# Shaping a minibinder for a Panacea domain

How can a small helical protein cover a surface that is part oily and part polar? The site on our target, a bacterial antitoxin SocA-like Panacea domain-containing protein, mixes aromatic and aliphatic side chains with hydroxyls, amides, exposed backbone and an arginine. A binder has to shield the nonpolar parts from water without leaving the polar groups short of partners.

The target sequence: MYAATTISRHIVDYCSRTNQPISNLKLQKVLYFLWIDYYKQTGKYLFNDVFSAWQFGPVIPEVYYEFCAYGGMPIDCLYDPQQIDQEDQEIISSILKKYLPITVSKLVNLTHLPNHPWDDIFNTKHSPRGTIPFDLIIRKECIV

The starting binder, 72 residues long: SLLDKTITAEELLQVLSDDPEMNQYLVDFFRENGLKPGDTISVEEIEKYFEENGMAESTFKTLMDKLRKYFQ

Every structure and binding effect described here was computed, and none was measured. Each variant was built on the best design so far, which we will call the template, and compared with it.

## 1. Binder positions 25, 28 and 56

We began with serine in place of both Tyr25 and Asp28, and phenylalanine in place of Ala56. This variant ranked far lower, and the starting design remained the template.

Tyr25 had rested against the target's Leu25, Phe56, Ser105 and Val108, while Asp28 hydrogen-bonded to its Ser23 and touched its Val104. Binder Ala56 had only grazed the target. The variant could not be placed reliably. Losing the aromatic ring was a plausible cause, but the three mutations could not be separated.

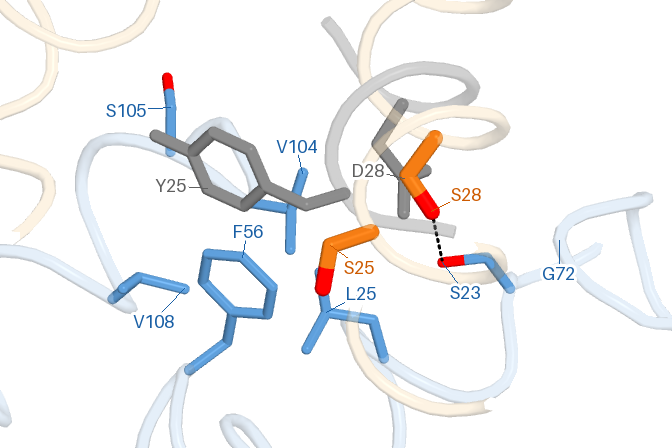
Serine in place of binder Tyr25 and Asp28 near target Ser23, Leu25 and Phe56, with old side chains gray, new ones orange and target residues blue. Throughout, dashed lines are the polar contacts of just the one model drawn; only those that persist from model to model count as bonds in the text.

## 2. Binder position 28

With glutamate in place of Asp28, predicted affinity increased, and this variant became the template.

Like aspartate, glutamate hydrogen-bonded to the target's Ser23 and lay against its Val104. Elsewhere, binder Thr59 gained a hydrogen bond to target Gln55. Since the partners at position 28 stayed the same, we can only infer that the extra methylene let the carboxylate reach them more comfortably.

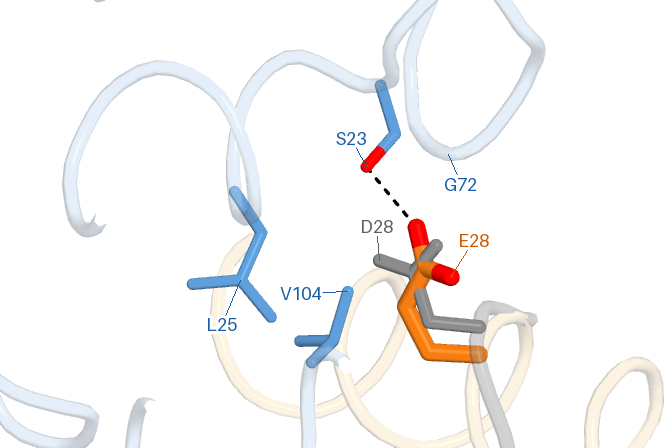
Glutamate in place of binder Asp28, with target Ser23 and Val104.

## 3. Binder positions 28 and 53

Next came glutamine in place of Glu28 and leucine in place of Asn53. The pair was predicted to be very harmful, so we kept the template.

No dependable bound structure emerged. Glutamine preserved the length of the side chain that had reached target Ser23, but removed its charge. Leucine put a branched hydrocarbon where asparagine had just brushed target Ser105 and Asn109. Either could have been responsible.

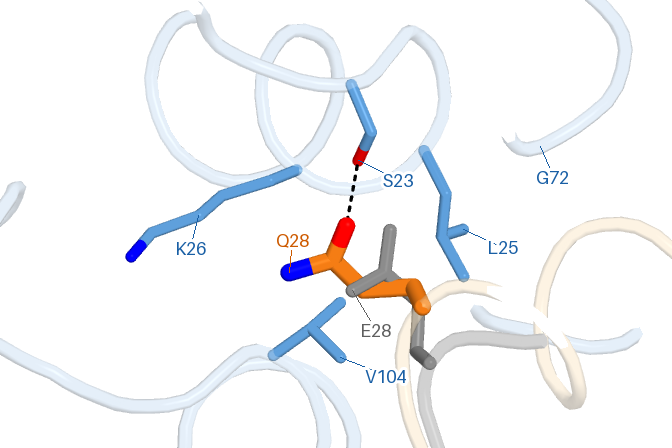
Glutamine in place of binder Glu28, with target Ser23, Lys26 and Val104.

## 4. Binder position 28

Valine in place of Glu28, on its own, was predicted to bind much worse and was dropped.

Valine touched the target's Gly72 and Val104, but had no polar group to offer its Ser23. Binder Glu32 also lost its hydrogen bonds to target Ser105. Nonpolar contact, it seemed, could not stand in for the carboxylate, and valine's branched shape also suits a helix less well.

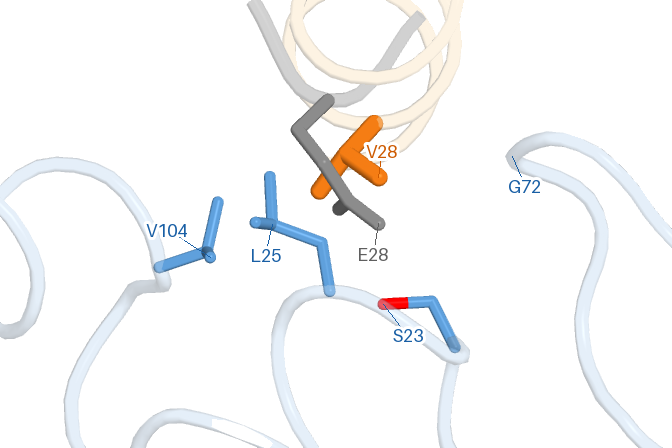
Valine in place of binder Glu28, with target Ser23, Gly72 and Val104.

## 5. Binder position 53

Alanine in place of Asn53 ranked higher and was carried forward.

Where asparagine had hardly met the target, alanine sat against target Val108 and made a backbone-to-backbone hydrogen bond with target Asn109. Binder Glu52 also gained a backbone hydrogen bond with Asn109, binder Asp19 bonded to target Gln55, and binder Phe50 reached target Phe56. The smaller side chain probably let the third helix settle closer. There were losses too: binder Tyr25 left target Val108, and binder Glu32 gave up its bonds to target Ser105.

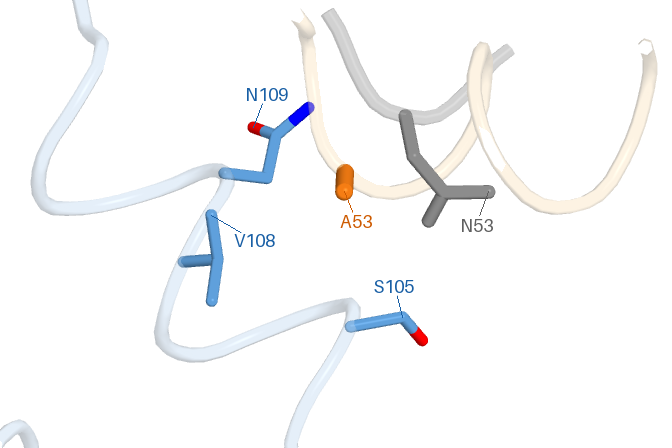
Alanine in place of binder Asn53, with target Ser105, Val108 and Asn109.

## 6. Binder positions 24 and 52

Methionine in place of Gln24, together with glutamine in place of Glu52, was predicted to be harmless but no help. The template stayed.

Methionine gave up a hydrogen bond to target Tyr64, still lay along Tyr64, Gly71 and Gly72, and added contact with the target's Asn24 and Leu25. Broader packing may have made up for the lost bond. At position 52, the backbone hydrogen bond with target Asn109 survived the change.

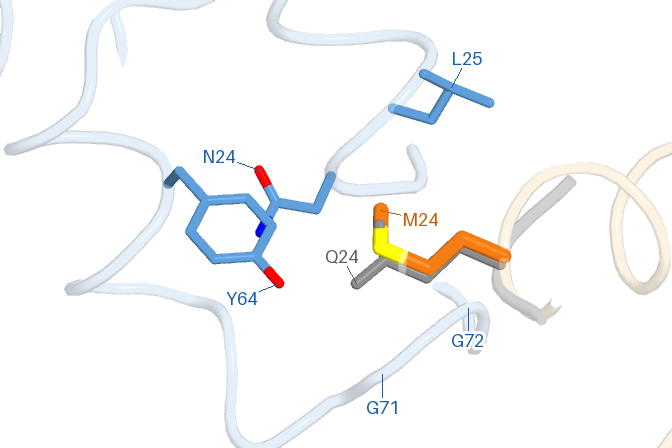
Methionine in place of binder Gln24, with target Asn24, Leu25, Tyr64, Gly71 and Gly72.

## 7. Binder position 32

When we put lysine in place of Glu32, predicted affinity decreased sharply, and the mutation was discarded.

In the template, Glu32 only skimmed the target's Thr103 and Val104, yet the lysine variant had no trustworthy placement. So faint a contact did not explain the result. Still, glutamate had accepted hydrogen bonds from this stretch of the target in earlier designs, which lysine's ammonium group cannot do.

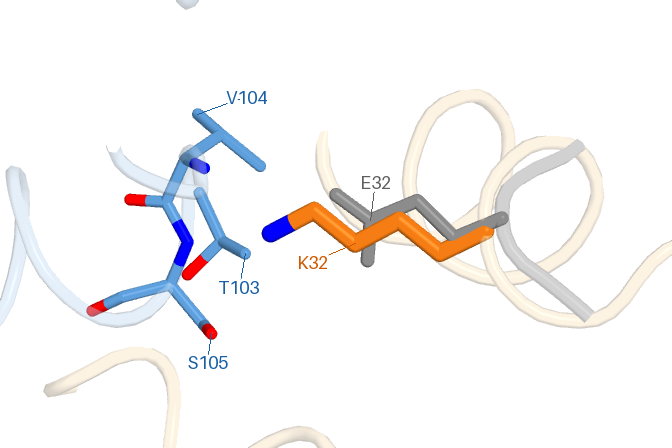
Lysine in place of binder Glu32, laid onto the earlier design's pose, with target Thr103, Val104 and Ser105.

## 8. Binder positions 22 and 32

The next variant had glutamate in place of Met22 and aspartate in place of Glu32. It ranked far below the template and was set aside.

Glu22 still touched target Phe56, but brought a charge to a ring that methionine had covered with a nonpolar chain. The shorter Asp32 made no lasting contact, and binder Phe50 lost its hold on that same ring. Poorer cover of the ring, shorter reach at position 32, or both may have mattered.

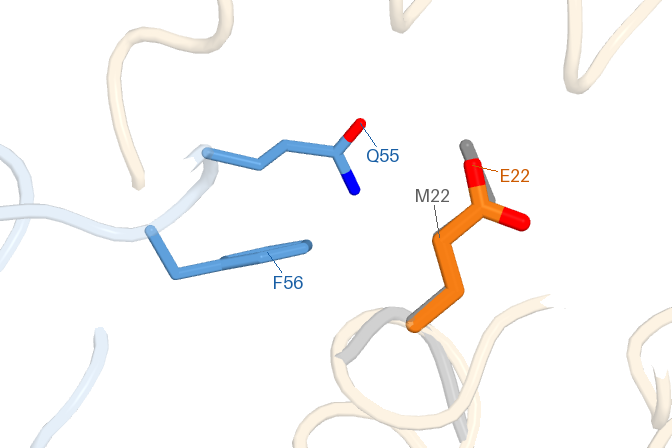
Glutamate in place of binder Met22, with target Gln55 and Phe56.

## 9. Binder position 22

Leucine in place of Met22 left predicted affinity about where it was, and methionine was retained.

Leucine stayed against target Phe56 and also touched target Gln55, while binder Tyr25 picked up target Val104. The added contacts brought no clear benefit. Here, one medium-sized hydrophobic side chain apparently covered the ring as well as the other.

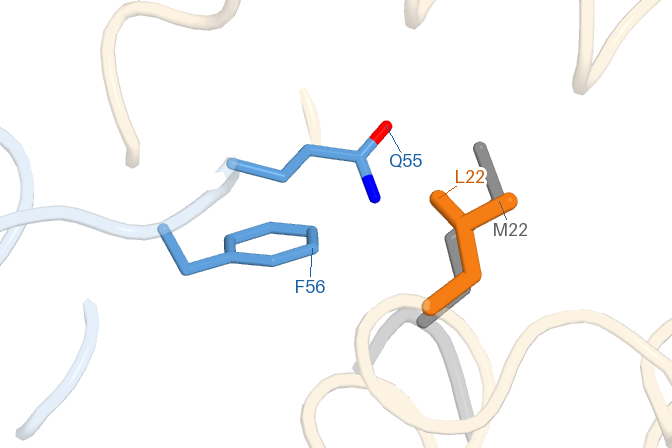
Leucine in place of binder Met22, with target Gln55 and Phe56.

## 10. Binder positions 25 and 26

Phenylalanine in place of Tyr25, with serine in place of Leu26, was predicted to bind better. Both entered the template.

Phe25 kept the contacts with the target's Leu25 and Phe56 but no longer touched its Ser105. Binder Glu32 regained hydrogen bonds to the backbone and side chain of Ser105 and settled against target Thr103, while binder Ala53 left target Val108. Removing the tyrosine hydroxyl may have freed Ser105 for Glu32. Neither leucine nor serine at position 26 held a steady contact, although an indirect contribution remained possible.

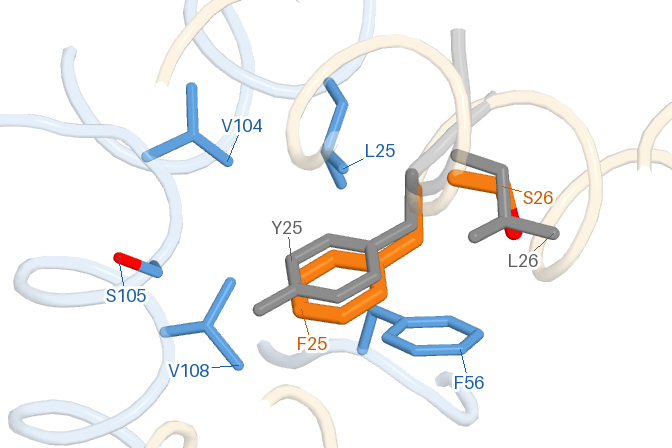
Phenylalanine in place of binder Tyr25 and serine in place of Leu26, with target Leu25, Phe56 and Ser105.

## 11. Binder positions 21 and 25

We then tried leucine in place of Glu21 and tyrosine in place of Phe25. The combination was predicted to be strongly harmful and went no further.

Glu21 had lain along the target's Trp54, Gln55 and Phe56, hydrogen-bonded to the backbone of Gln55, and formed a salt bridge with its Arg129. Leucine touched target Trp54, Phe56 and Tyr64 but could make neither polar interaction. That loss was the likelier cause, though the restored tyrosine may have contributed: it returned to target Ser105, which binder Ala53 no longer touched.

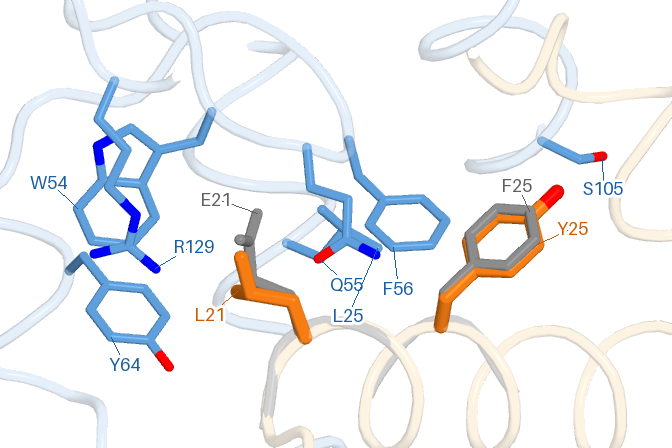
Leucine in place of binder Glu21 and tyrosine in place of Phe25, with target Trp54, Phe56, Ser105 and Arg129.

## 12. Binder position 26

Aspartate in place of Ser26 brought a large decrease in predicted affinity, so serine stayed.

Serine had made no steady contact, whereas aspartate hydrogen-bonded to target Ser23 and touched target Gly72. These gains did not explain the outcome. Both were already partners of other binder residues, so the new acid may have favored a different, poorer fit.

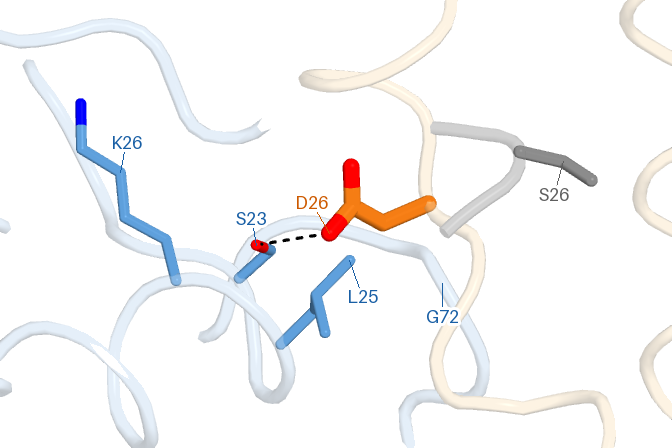
Aspartate in place of binder Ser26, with the old binder laid onto the new pose beside target Ser23, Lys26 and Gly72.

## 13. Binder positions 21, 22 and 50

This variant combined tyrosine in place of Glu21, leucine in place of Met22 and methionine in place of Phe50. It ranked much lower, leaving the template unchanged.

All three original residues had touched target Phe56, and the variant's position on the target was uncertain. Leucine at 22 had been harmless alone. Suspicion therefore fell on the lost salt bridge to target Arg129, the lost ring at binder position 50, or both.

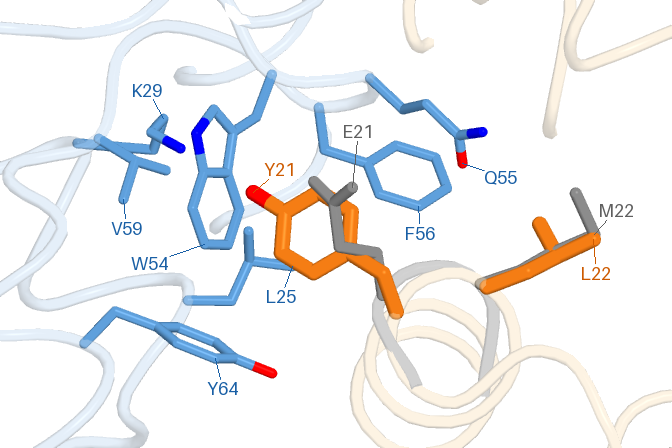
Tyrosine in place of binder Glu21 and leucine in place of Met22, with target Trp54, Gln55 and Phe56.

## 14. Binder positions 49, 50 and 55

Phenylalanine in place of Tyr49, tyrosine in place of Phe50 and alanine in place of Met55 were together predicted to be helpful. The template took all three.

The aromatic residues kept their partners, Phe49 against target Ser105 and Tyr50 against target Phe56. In the following loop, Met55 had touched the target's Phe56 and His112, while alanine only brushed His112. A smaller residue may have eased crowding, but the contacts did not account for the gain, and no single mutation could be credited.

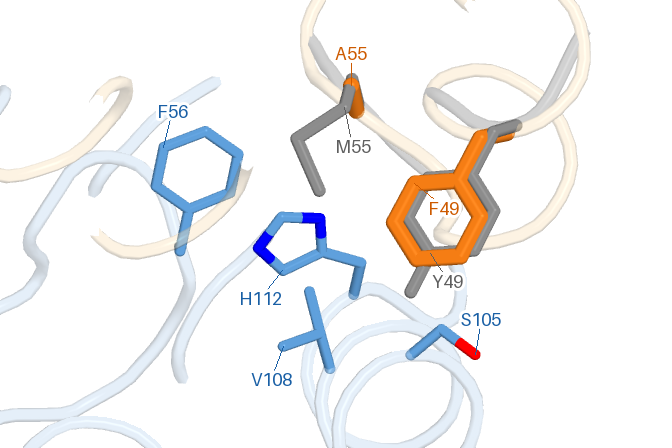
Alanine in place of binder Met55 and phenylalanine in place of Tyr49, with target Phe56, Ser105 and His112.

## 15. Binder positions 21, 25 and 50

With aspartate in place of Glu21, methionine in place of Phe25 and proline in place of Tyr50, the design was predicted to bind far worse. None was kept.

No credible complex was obtained. Aspartate shortened the reach toward target Arg129, the other mutations removed rings that had met target Phe56, and proline probably disrupted the binder's third helix. Any of these might have been enough.

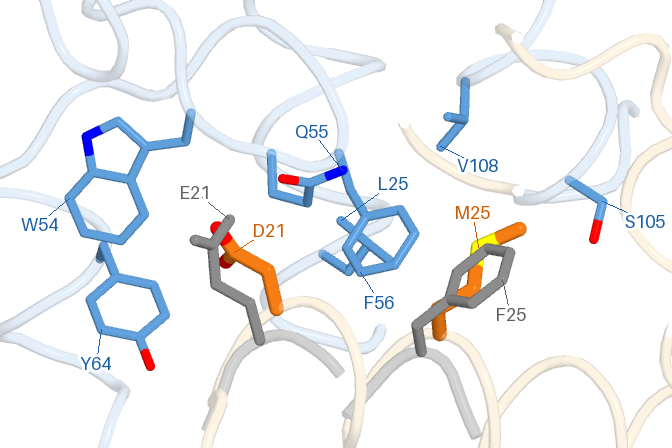
Aspartate in place of binder Glu21 and methionine in place of Phe25, with target Leu25, Trp54, Gln55 and Phe56.

## 16. Binder positions 47 and 66

Tyrosine in place of Glu47 and alanine in place of Lys66 ranked about level with the template, which we kept.

Neither position held a steady contact with the target before or after, which probably explains why such different side chains were tolerated.

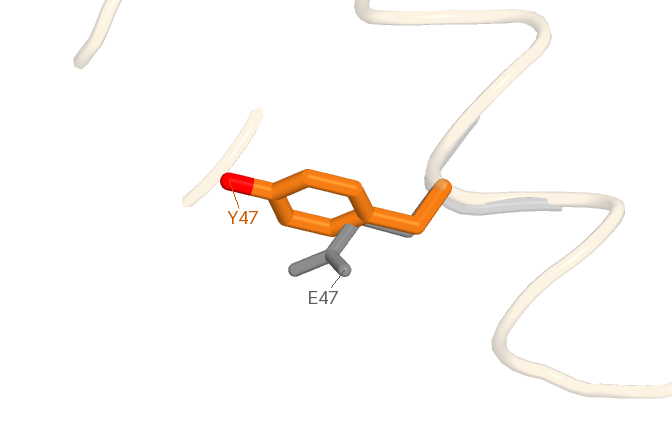
Tyrosine in place of binder Glu47, with no target residue close enough to be drawn.

## What this target asks of a binder

The best design was variant 14, which ranked far higher than the start and had a confidently predicted interface. It carried Phe25, Ser26, Glu28, Phe49, Tyr50, Ala53 and Ala55.

Its sequence: SLLDKTITAEELLQVLSDDPEMNQFSVEFFRENGLKPGDTISVEEIEKFYEEAGAAESTFKTLMDKLRKYFQ

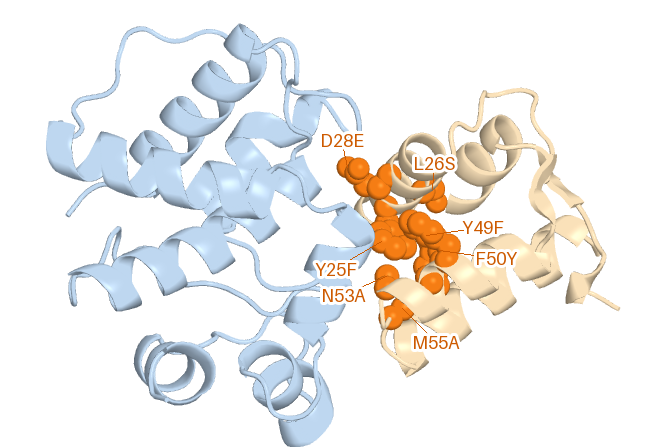
The final complex, with the target pale blue, the binder pale orange and side chains that differ from the start as orange spheres.

The predictions favored a nonpolar cluster around target Phe56: methionine or leucine at binder position 22, with aromatic rings at 25 and 50. Around it, they favored glutamates on the binder's second helix, at 21 for target Arg129 and the Gln55 backbone, at 28 for target Ser23, and at 32 for target Val104 and Ser105. Every variant that replaced one of these glutamates ranked far lower, although only 28 and 32 were changed alone.

They also favored alanine at binder position 53, where the backbone met target Asn109, and accepted it at 55. Binder position 24 could meet target Tyr64 with glutamine or, apparently, methionine. Binder Val27 and Arg31 at target Gly72, and Thr59 at target Gln55, supported the interface but were never varied.

The predictions argued against valine at binder position 28, lysine at 32 and aspartate at 26, and less directly against a charge at 22 or proline in the third helix. Added contacts alone were a poor guide. What the predictions favored was nonpolar cover for the target's exposed ring, with carboxylates long enough to reach the polar groups around it.